The starting design is a 90-residue helical minibinder set against an MbtH-like domain-containing protein from Streptomyces.

Target sequence: MKCSARLTNSFAGEWELYVVTDGTSLDWPEHSFERTAPVPTLQERADALALLGYSVADEVAWEWQEIPSGVMDRVELLASVNVQPMGGAA

Starting design: MTLDELRDLYQRLMRSPDREGADRQIIEVMKQLLAKVAEAARAGDAVTYAKARQLTKKAYHGYQDVYLQVMRARREAARRLGLPPDAFNQ

Modelled complex:
Amino acid sequence: MKCSARLTNSFAGEWELYVVTDGTSLDWPEHSFERTAPVPTLQERADALALLGYSVADEVAWEWQEIPSGVMDRVELLASVNVQPMGGAA
Amino acid sequence: MTLDELRDLYQRLMRSPDREGADRQIIEVMKQLLAKVAEAARAGDAVTYAKARQLTKKAYHGYQDVYLQVMRARREAARRLGLPPDAFNQ
């Protein structure tokens, strides 16, 4: 069972990662990198996902896109990748 | 609206099947949440600031997911009508 993981700097420029699960975003696991730069490395993202209980699907690249702020007239960054619960990897 | 009322409204919007209508209302909730963060910061109210800031971050995550769902639906509608994939972007 695969979920979408998202890496974004939309709030205050701080890099965050979350996994879209059931429920609303109030229920989604998340991790803050507590910095605005540099963008988290692939290893840092994988480590953060592991802390949340997820792993990246093999050989799937993060897909980058621009997303509107919604509340301001600016464009913000989001990257996404499919992930799976680590228990499901067995 | 209070922070608790904004949280409850946000939850209802995230659970609404009307993604297009929810999109605009989530943006309005996000604007009010940002105002709560700023108000708490000016007041030196660290507890409210932390709560409002966290809720705002989660609302940004939810907005991103709603936005992606709406854009997927618009691209599919355009495809079905033989229009460019961005025909319904606004």

The binder's third helix lies across the target's strands and neighbouring loops. Its first helix rests against target T24, S25 and L26, and its second against target G70 and V71. Nothing here is measured: the structures and all effects on binding are a model's predictions.

Each design is compared with the working design, the best so far. Swapped residues belong to the binder, and the partners they touch belong to the target.

Problem: Y60 packs on S10 and F11, while Q64 hydrogen-bonds to T8, S10 and Y18. What follows from Y to N at position 60 and Q to R at position 64?

Solution: The pair is predicted to impair binding. N60 hydrogen-bonds to S10, and R64 reaches E76 and the P68 backbone, but the glutamine's hydrogen bonds vanish and the second helix loses contacts. Arginine may be too long for this polar cluster.

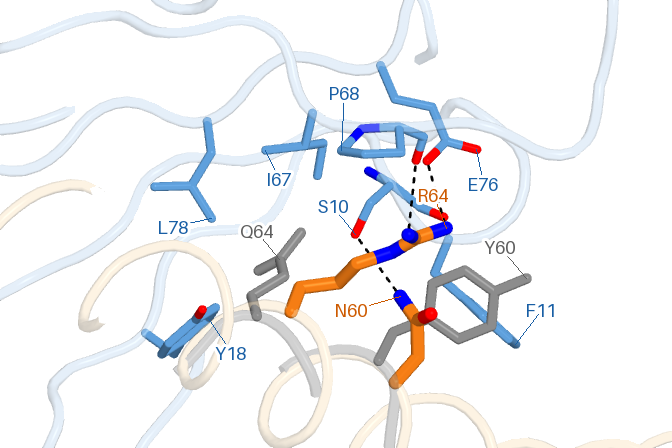
Q to R at 64 and Y to N at 60 near target S10, Y18 and E76, with old side chains gray, new ones orange and target residues blue. Each close-up shows one of several predicted models, with close polar atoms joined by dashes; a bond that most other predictions lack is treated as absent in the text.

Problem: K31 touches V71, and H61 hydrogen-bonds to E16 while packing on Y18 and W28. How does K to R at position 31 fare with H to R at position 61?

Solution: This design is predicted to be very harmful to binding. Both arginines keep these partners, and R61 forms a salt bridge with E16. The contacts do not explain the loss, though a flexible chain may fit the aromatic pair less well than a ring.

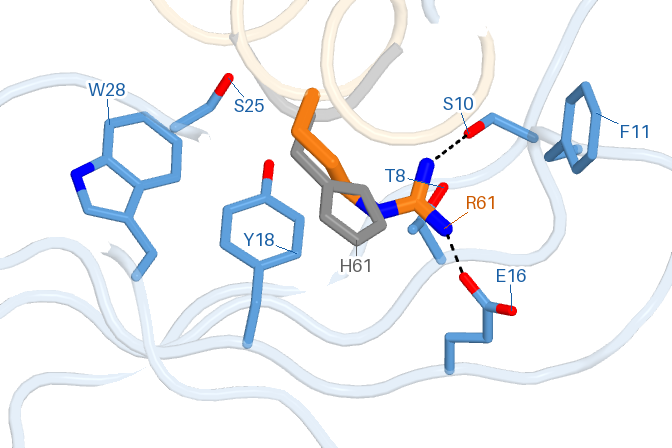
H to R at 61, near target E16, Y18 and W28.

Problem: K31 rests on V71, and Q64 packs on T8, I67 and L78 besides making its hydrogen bonds. What about K to E at position 31 and Q to E at position 64?

Solution: The swaps are predicted to be harmful. E31 still touches V71, and E64 keeps the hydrogen bonds but leaves I67. Placing a negative charge near target E76 may be costly.

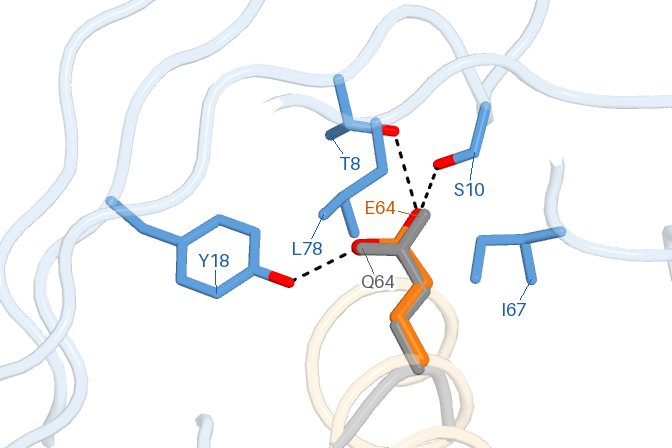
Q to E at 64, near target T8, S10 and Y18.

Problem: Y60 lies on S10 and F11, and H61 meets E16, Y18 and W28. What comes of Y to Q at position 60 and H to L at position 61?

Solution: Together they are predicted to impair binding severely. Q60 keeps only F11, L61 keeps only Y18, and binder Q64 loses its bond to S10. Leucine cannot hydrogen-bond to E16, which probably contributes.

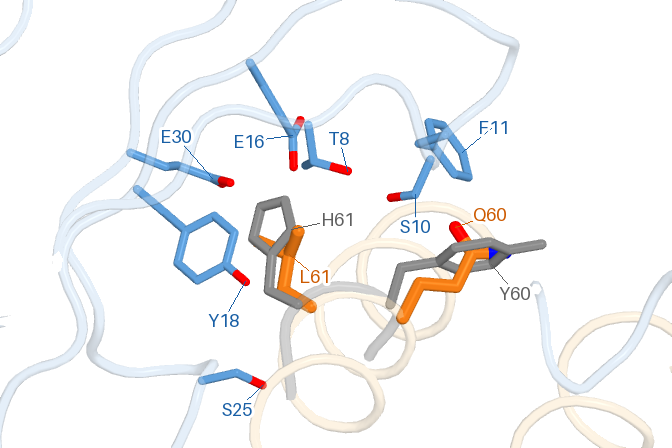
H to L at 61 and Y to Q at 60, near target F11, E16 and Y18.

Problem: A59 grazes S25, and Y60 covers S10 and F11. What happens with A to R at position 59 and Y to N at position 60?

Solution: The predicted effect is very harmful. R59 gains nothing, N60 only brushes F11, and the second helix loses much of its contact with target G70 and V71. That side of the interface appears to loosen.

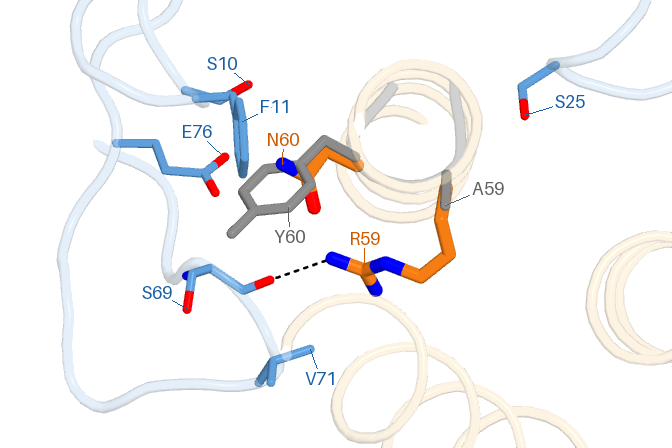
Y to N at 60 and A to R at 59, near target S10, F11 and S25.

Problem: K57 packs on F11 and forms a salt bridge with E16, which H61 also engages. What do K to Y at position 57 and H to V at position 61 do?

Solution: They are predicted to impair binding sharply. Y57 packs on E16 and E30, and V61 on Y18, S25 and W28. Target E16 loses both polar partners, a plausible cost for a carboxylate at an interface.

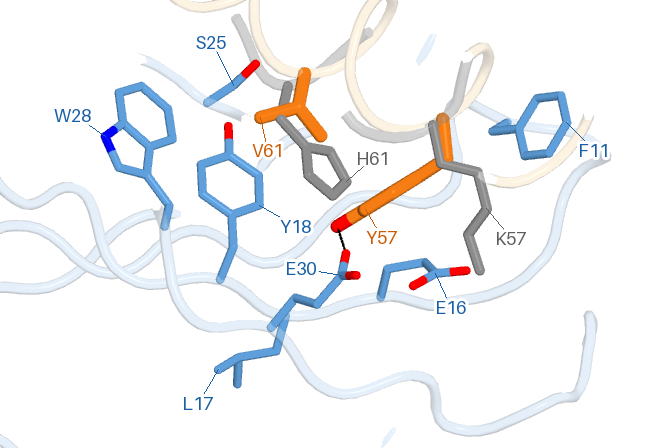
H to V at 61 and K to Y at 57, near target E16, Y18 and E30.

Problem: L34 sits on V71, and H61 links E16 with Y18 and W28. How does the design respond to L to I at position 34 and H to Y at position 61?

Solution: The change is predicted to be harmless, with no clear gain. I34 makes only faint contact. Y61 packs on Y18 and W28 and hydrogen-bonds to E16 and E30, suggesting that another ring with a hydrogen-bond donor can do histidine's job.

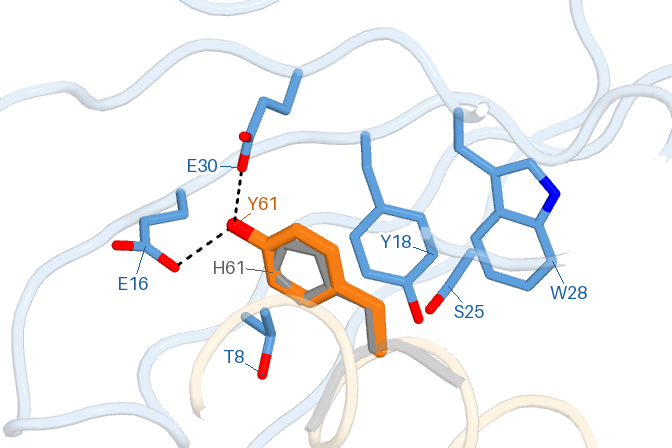
H to Y at 61, near target E16, Y18, W28 and E30.

Problem: L55 skims L26, and Y63 packs on G70. What results from L to V at position 55 and Y to F at position 63?

Solution: This combination is predicted to be very harmful. Neither new residue holds a steady contact, and binder Y10 and Q11 let go of the target. Trimming these side chains may alter how the helices sit.

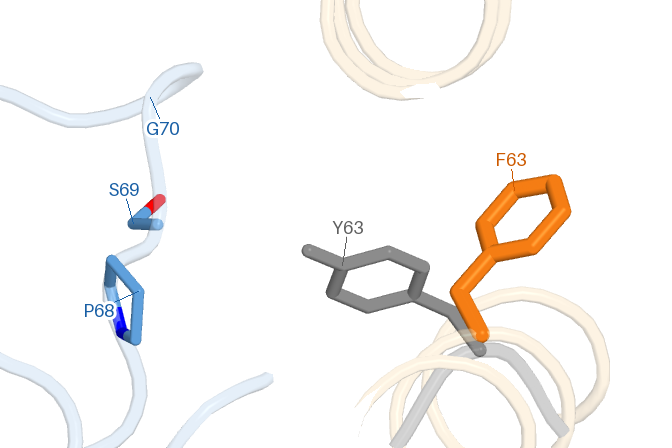
Y to F at 63, near target P68, S69 and G70.

Problem: K31 contacts V71, and H61 contacts E16, Y18 and W28. What is the effect of K to M at position 31 and H to V at position 61?

Solution: The swaps are predicted to impair binding greatly. M31 has no stable partner, and V61 again packs without bonding to E16. Both designs with V61 fare poorly, which points to valine without isolating it.

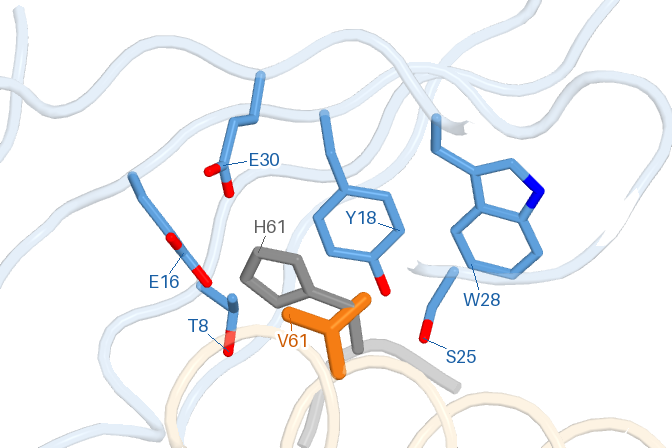
H to V at 61, near target E16, Y18 and W28.

Problem: M14 packs on T24, and Y60 on S10 and F11. How do M to Q at position 14 and Y to H at position 60 fare?

Solution: The pair is predicted to improve binding and enters the working design. Q14 keeps T24 and hydrogen-bonds to the S25 backbone, which methionine's side chain does not. H60 keeps only S10, and binder Y63 now bonds to the P68 backbone. The added backbone bonds may explain the gain, but neither swap can claim it alone.

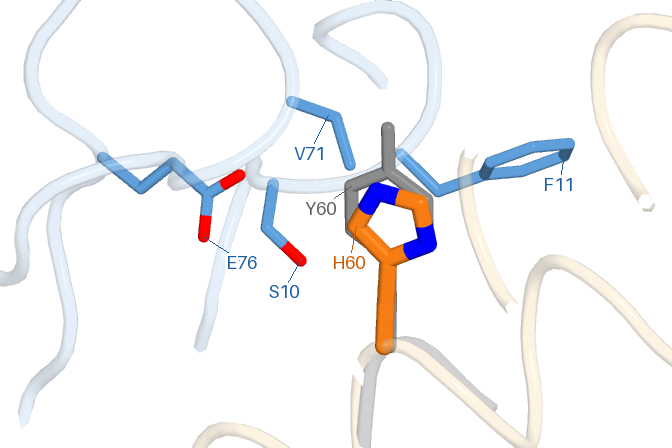
Y to H at 60, near target S10, F11 and E76.

Problem: L55 lightly touches L26, and Q64 bonds to T8, S10 and Y18. What about L to G at position 55 and Q to N at position 64?

Solution: This design is predicted to be very harmful, and its placement is too uncertain to read contacts from. Glycine may destabilize the helix, and the shorter asparagine may fall short of glutamine's partners.

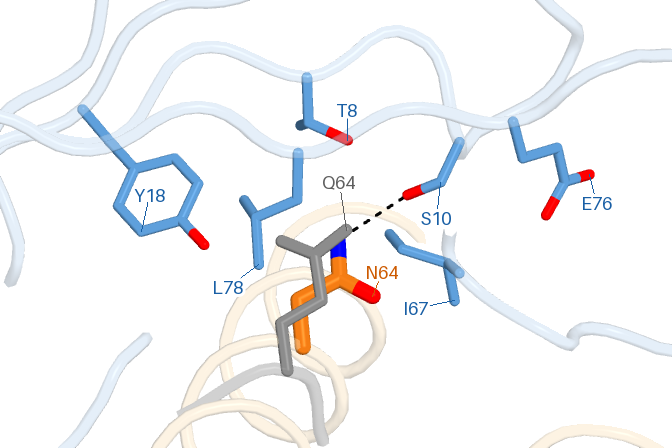
Q to N at 64, near target T8, S10 and Y18.

Problem: T56 packs on F11, and A59 brushes S25. What follows from T to V at position 56 and A to N at position 59?

Solution: These swaps are predicted to impair binding. Their own contacts are unchanged, but binder H60 moves from S10 to E76 and binder R53 loses its salt bridge with E14. Asparagine also favors helices less than alanine does, which may contribute.

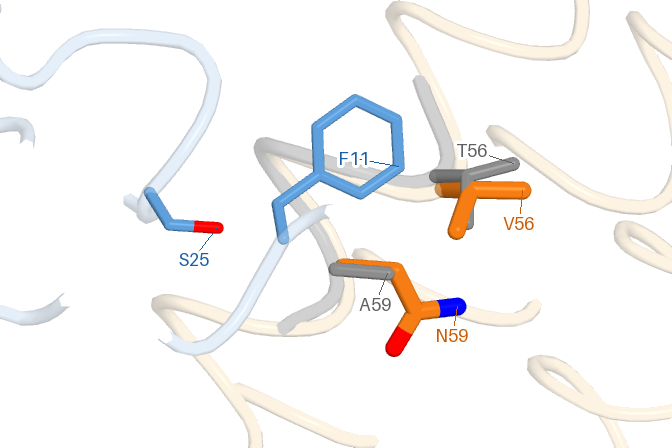
T to V at 56 and A to N at 59, near target F11 and S25.

Problem: K31 lies against V71, and H60 against S10. What comes of K to M at position 31 and H to K at position 60?

Solution: The prediction is that they are harmless, and the working design stands. M31 keeps V71, while K60 adds bonds to S69 and a salt bridge with E76. Binder R53 loses its bridge and Y63 its backbone bond, perhaps cancelling the gains.

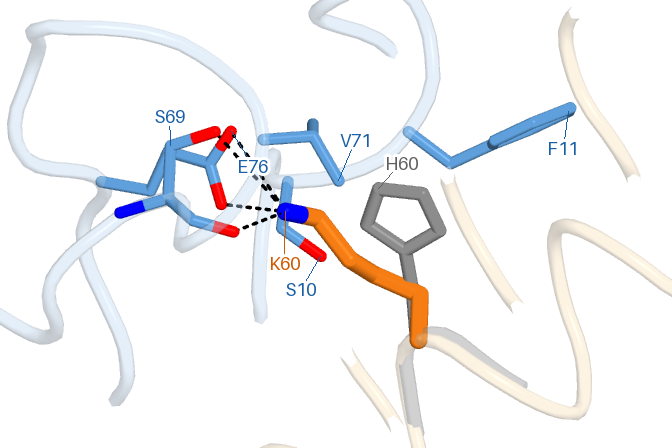
H to K at 60, near target S10, S69 and E76.

Problem: M30 packs on V71, and L68 on I67. What happens with M to R at position 30 and L to Q at position 68?

Solution: Predicted binding is about the same, so neither swap is kept. R30 adds E76 and the S69 backbone, and Q68 trades I67 for hydrogen bonds to R6 and Q65. Such polar contacts may do little more than repay the water they displace.

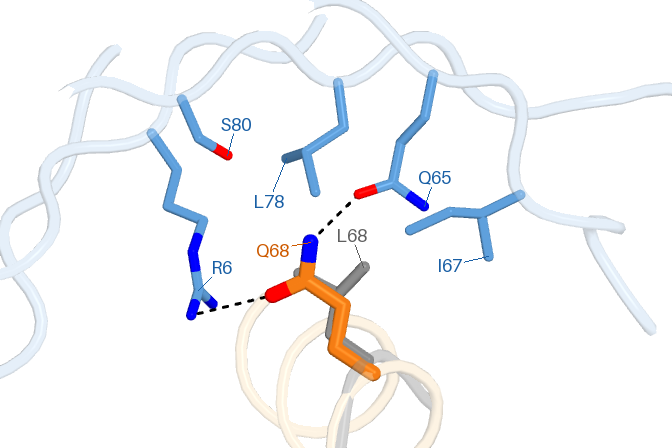
L to Q at 68, near target R6, Q65 and I67.

Problem: Y10 hydrogen-bonds to S25 and packs on L26, while D65 forms a salt bridge with R6 and packs on W28. What do Y to L at position 10 and D to N at position 65 do?

Solution: They are predicted to be helpful, and both join the working design. L10 hardly reaches the target. N65 keeps W28 and hydrogen-bonds to R6. A neutral amide may be easier to bury beside tryptophan than a carboxylate, though leucine could also help within the binder.

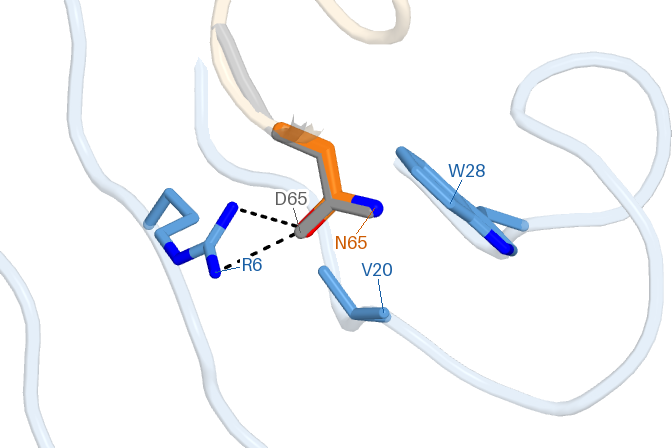
D to N at 65, near target R6, V20 and W28.

Problem: R53 packs on F11 and pairs with E14, while G62 grazes S25 and W28. How does R to W at position 53 fare with G to H at position 62?

Solution: A harmful effect is predicted. W53 packs on F11 and A12 but gives up the salt bridge, and H62 adds no firm contact. Binder Q64 loses its bond to S10, and binder L68 leaves I67, so the extra bulk may displace the helix.

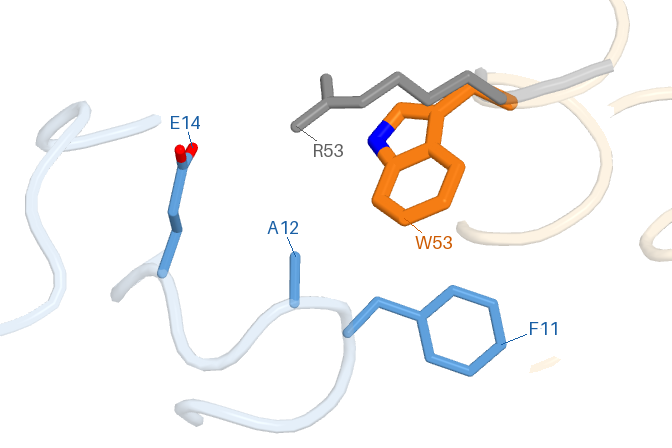
R to W at 53, near target F11, A12 and E14.

Problem: L34 touches V71, and Q54 hydrogen-bonds to E30. What results from L to W at position 34 and Q to K at position 54?

Solution: The design is predicted to be harmless but no better. W34 reaches F11 and M72 instead of V71, and K54 only skims E30. New packing may offset the lost hydrogen bond.

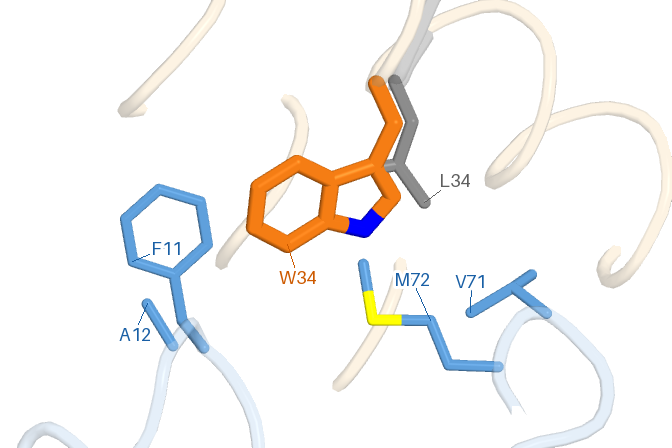
L to W at 34, near target F11, V71 and M72.

Problem: K31 packs on V71, and H61 bonds to E16 beside Y18 and W28. What about K to F at position 31 and H to N at position 61?

Solution: These swaps are predicted to impair binding. F31 keeps V71, and N61 bonds to E16 and E30 while still touching Y18 and W28. Binder K58 loses its bond to the W28 backbone. Hydrogen bonding without a ring may be insufficient at position 61.

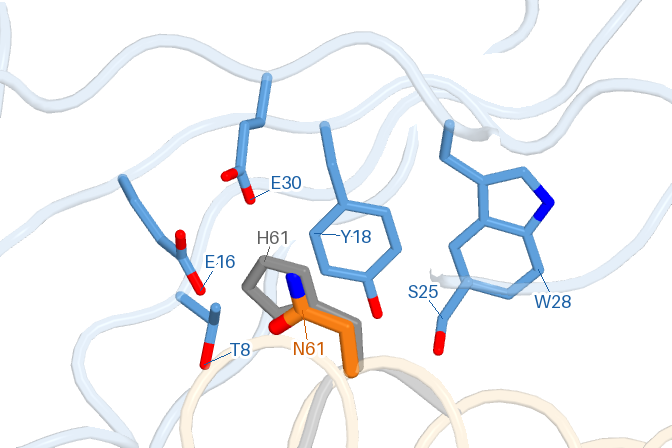
H to N at 61, near target E16, Y18, W28 and E30.

The best design carries four swaps: Y to L at position 10, M to Q at position 14, Y to H at position 60 and D to N at position 65. It is predicted to improve binding greatly over the start, with a confidently modelled interface.

Final design: MTLDELRDLLQRLQRSPDREGADRQIIEVMKQLLAKVAEAARAGDAVTYAKARQLTKKAHHGYQNVYLQVMRARREAARRLGLPPDAFNQ

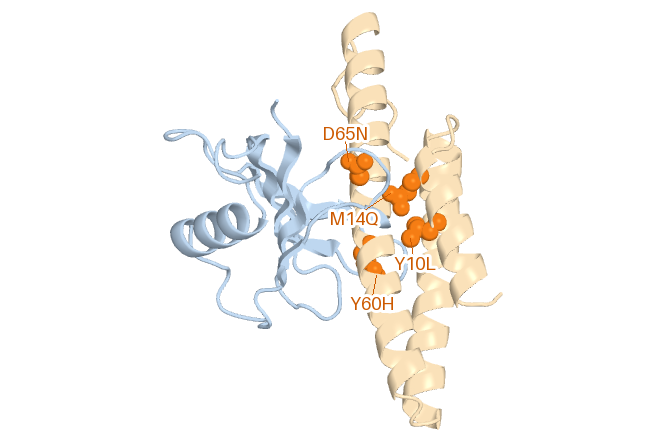
The whole final complex, with the target pale blue, the binder pale orange and the side chains that differ from the start as orange spheres.

The predictions favor an interface centered on the binder's third helix, although paired swaps leave individual contributions uncertain. Position 61 suits a ring that can donate a hydrogen bond, histidine or tyrosine, against target E16, Y18 and W28. Position 64 suits glutamine, which reaches target T8, S10 and Y18. Binder R53 and K58 supply positive charges for target E14 and E30. The favored design adds neutral amides at position 14, by the target's S25 backbone, and position 65, by target R6 and W28, along with histidine at 60 and leucine at 10.

Binder positions 30, 34, 54 and 68 appear more tolerant. The predictions argue against aliphatic residues, arginine or asparagine at 61, against charging or shortening 64, and against combinations that shrink L55 or replace A59. An extra salt bridge is no guarantee of better predicted binding.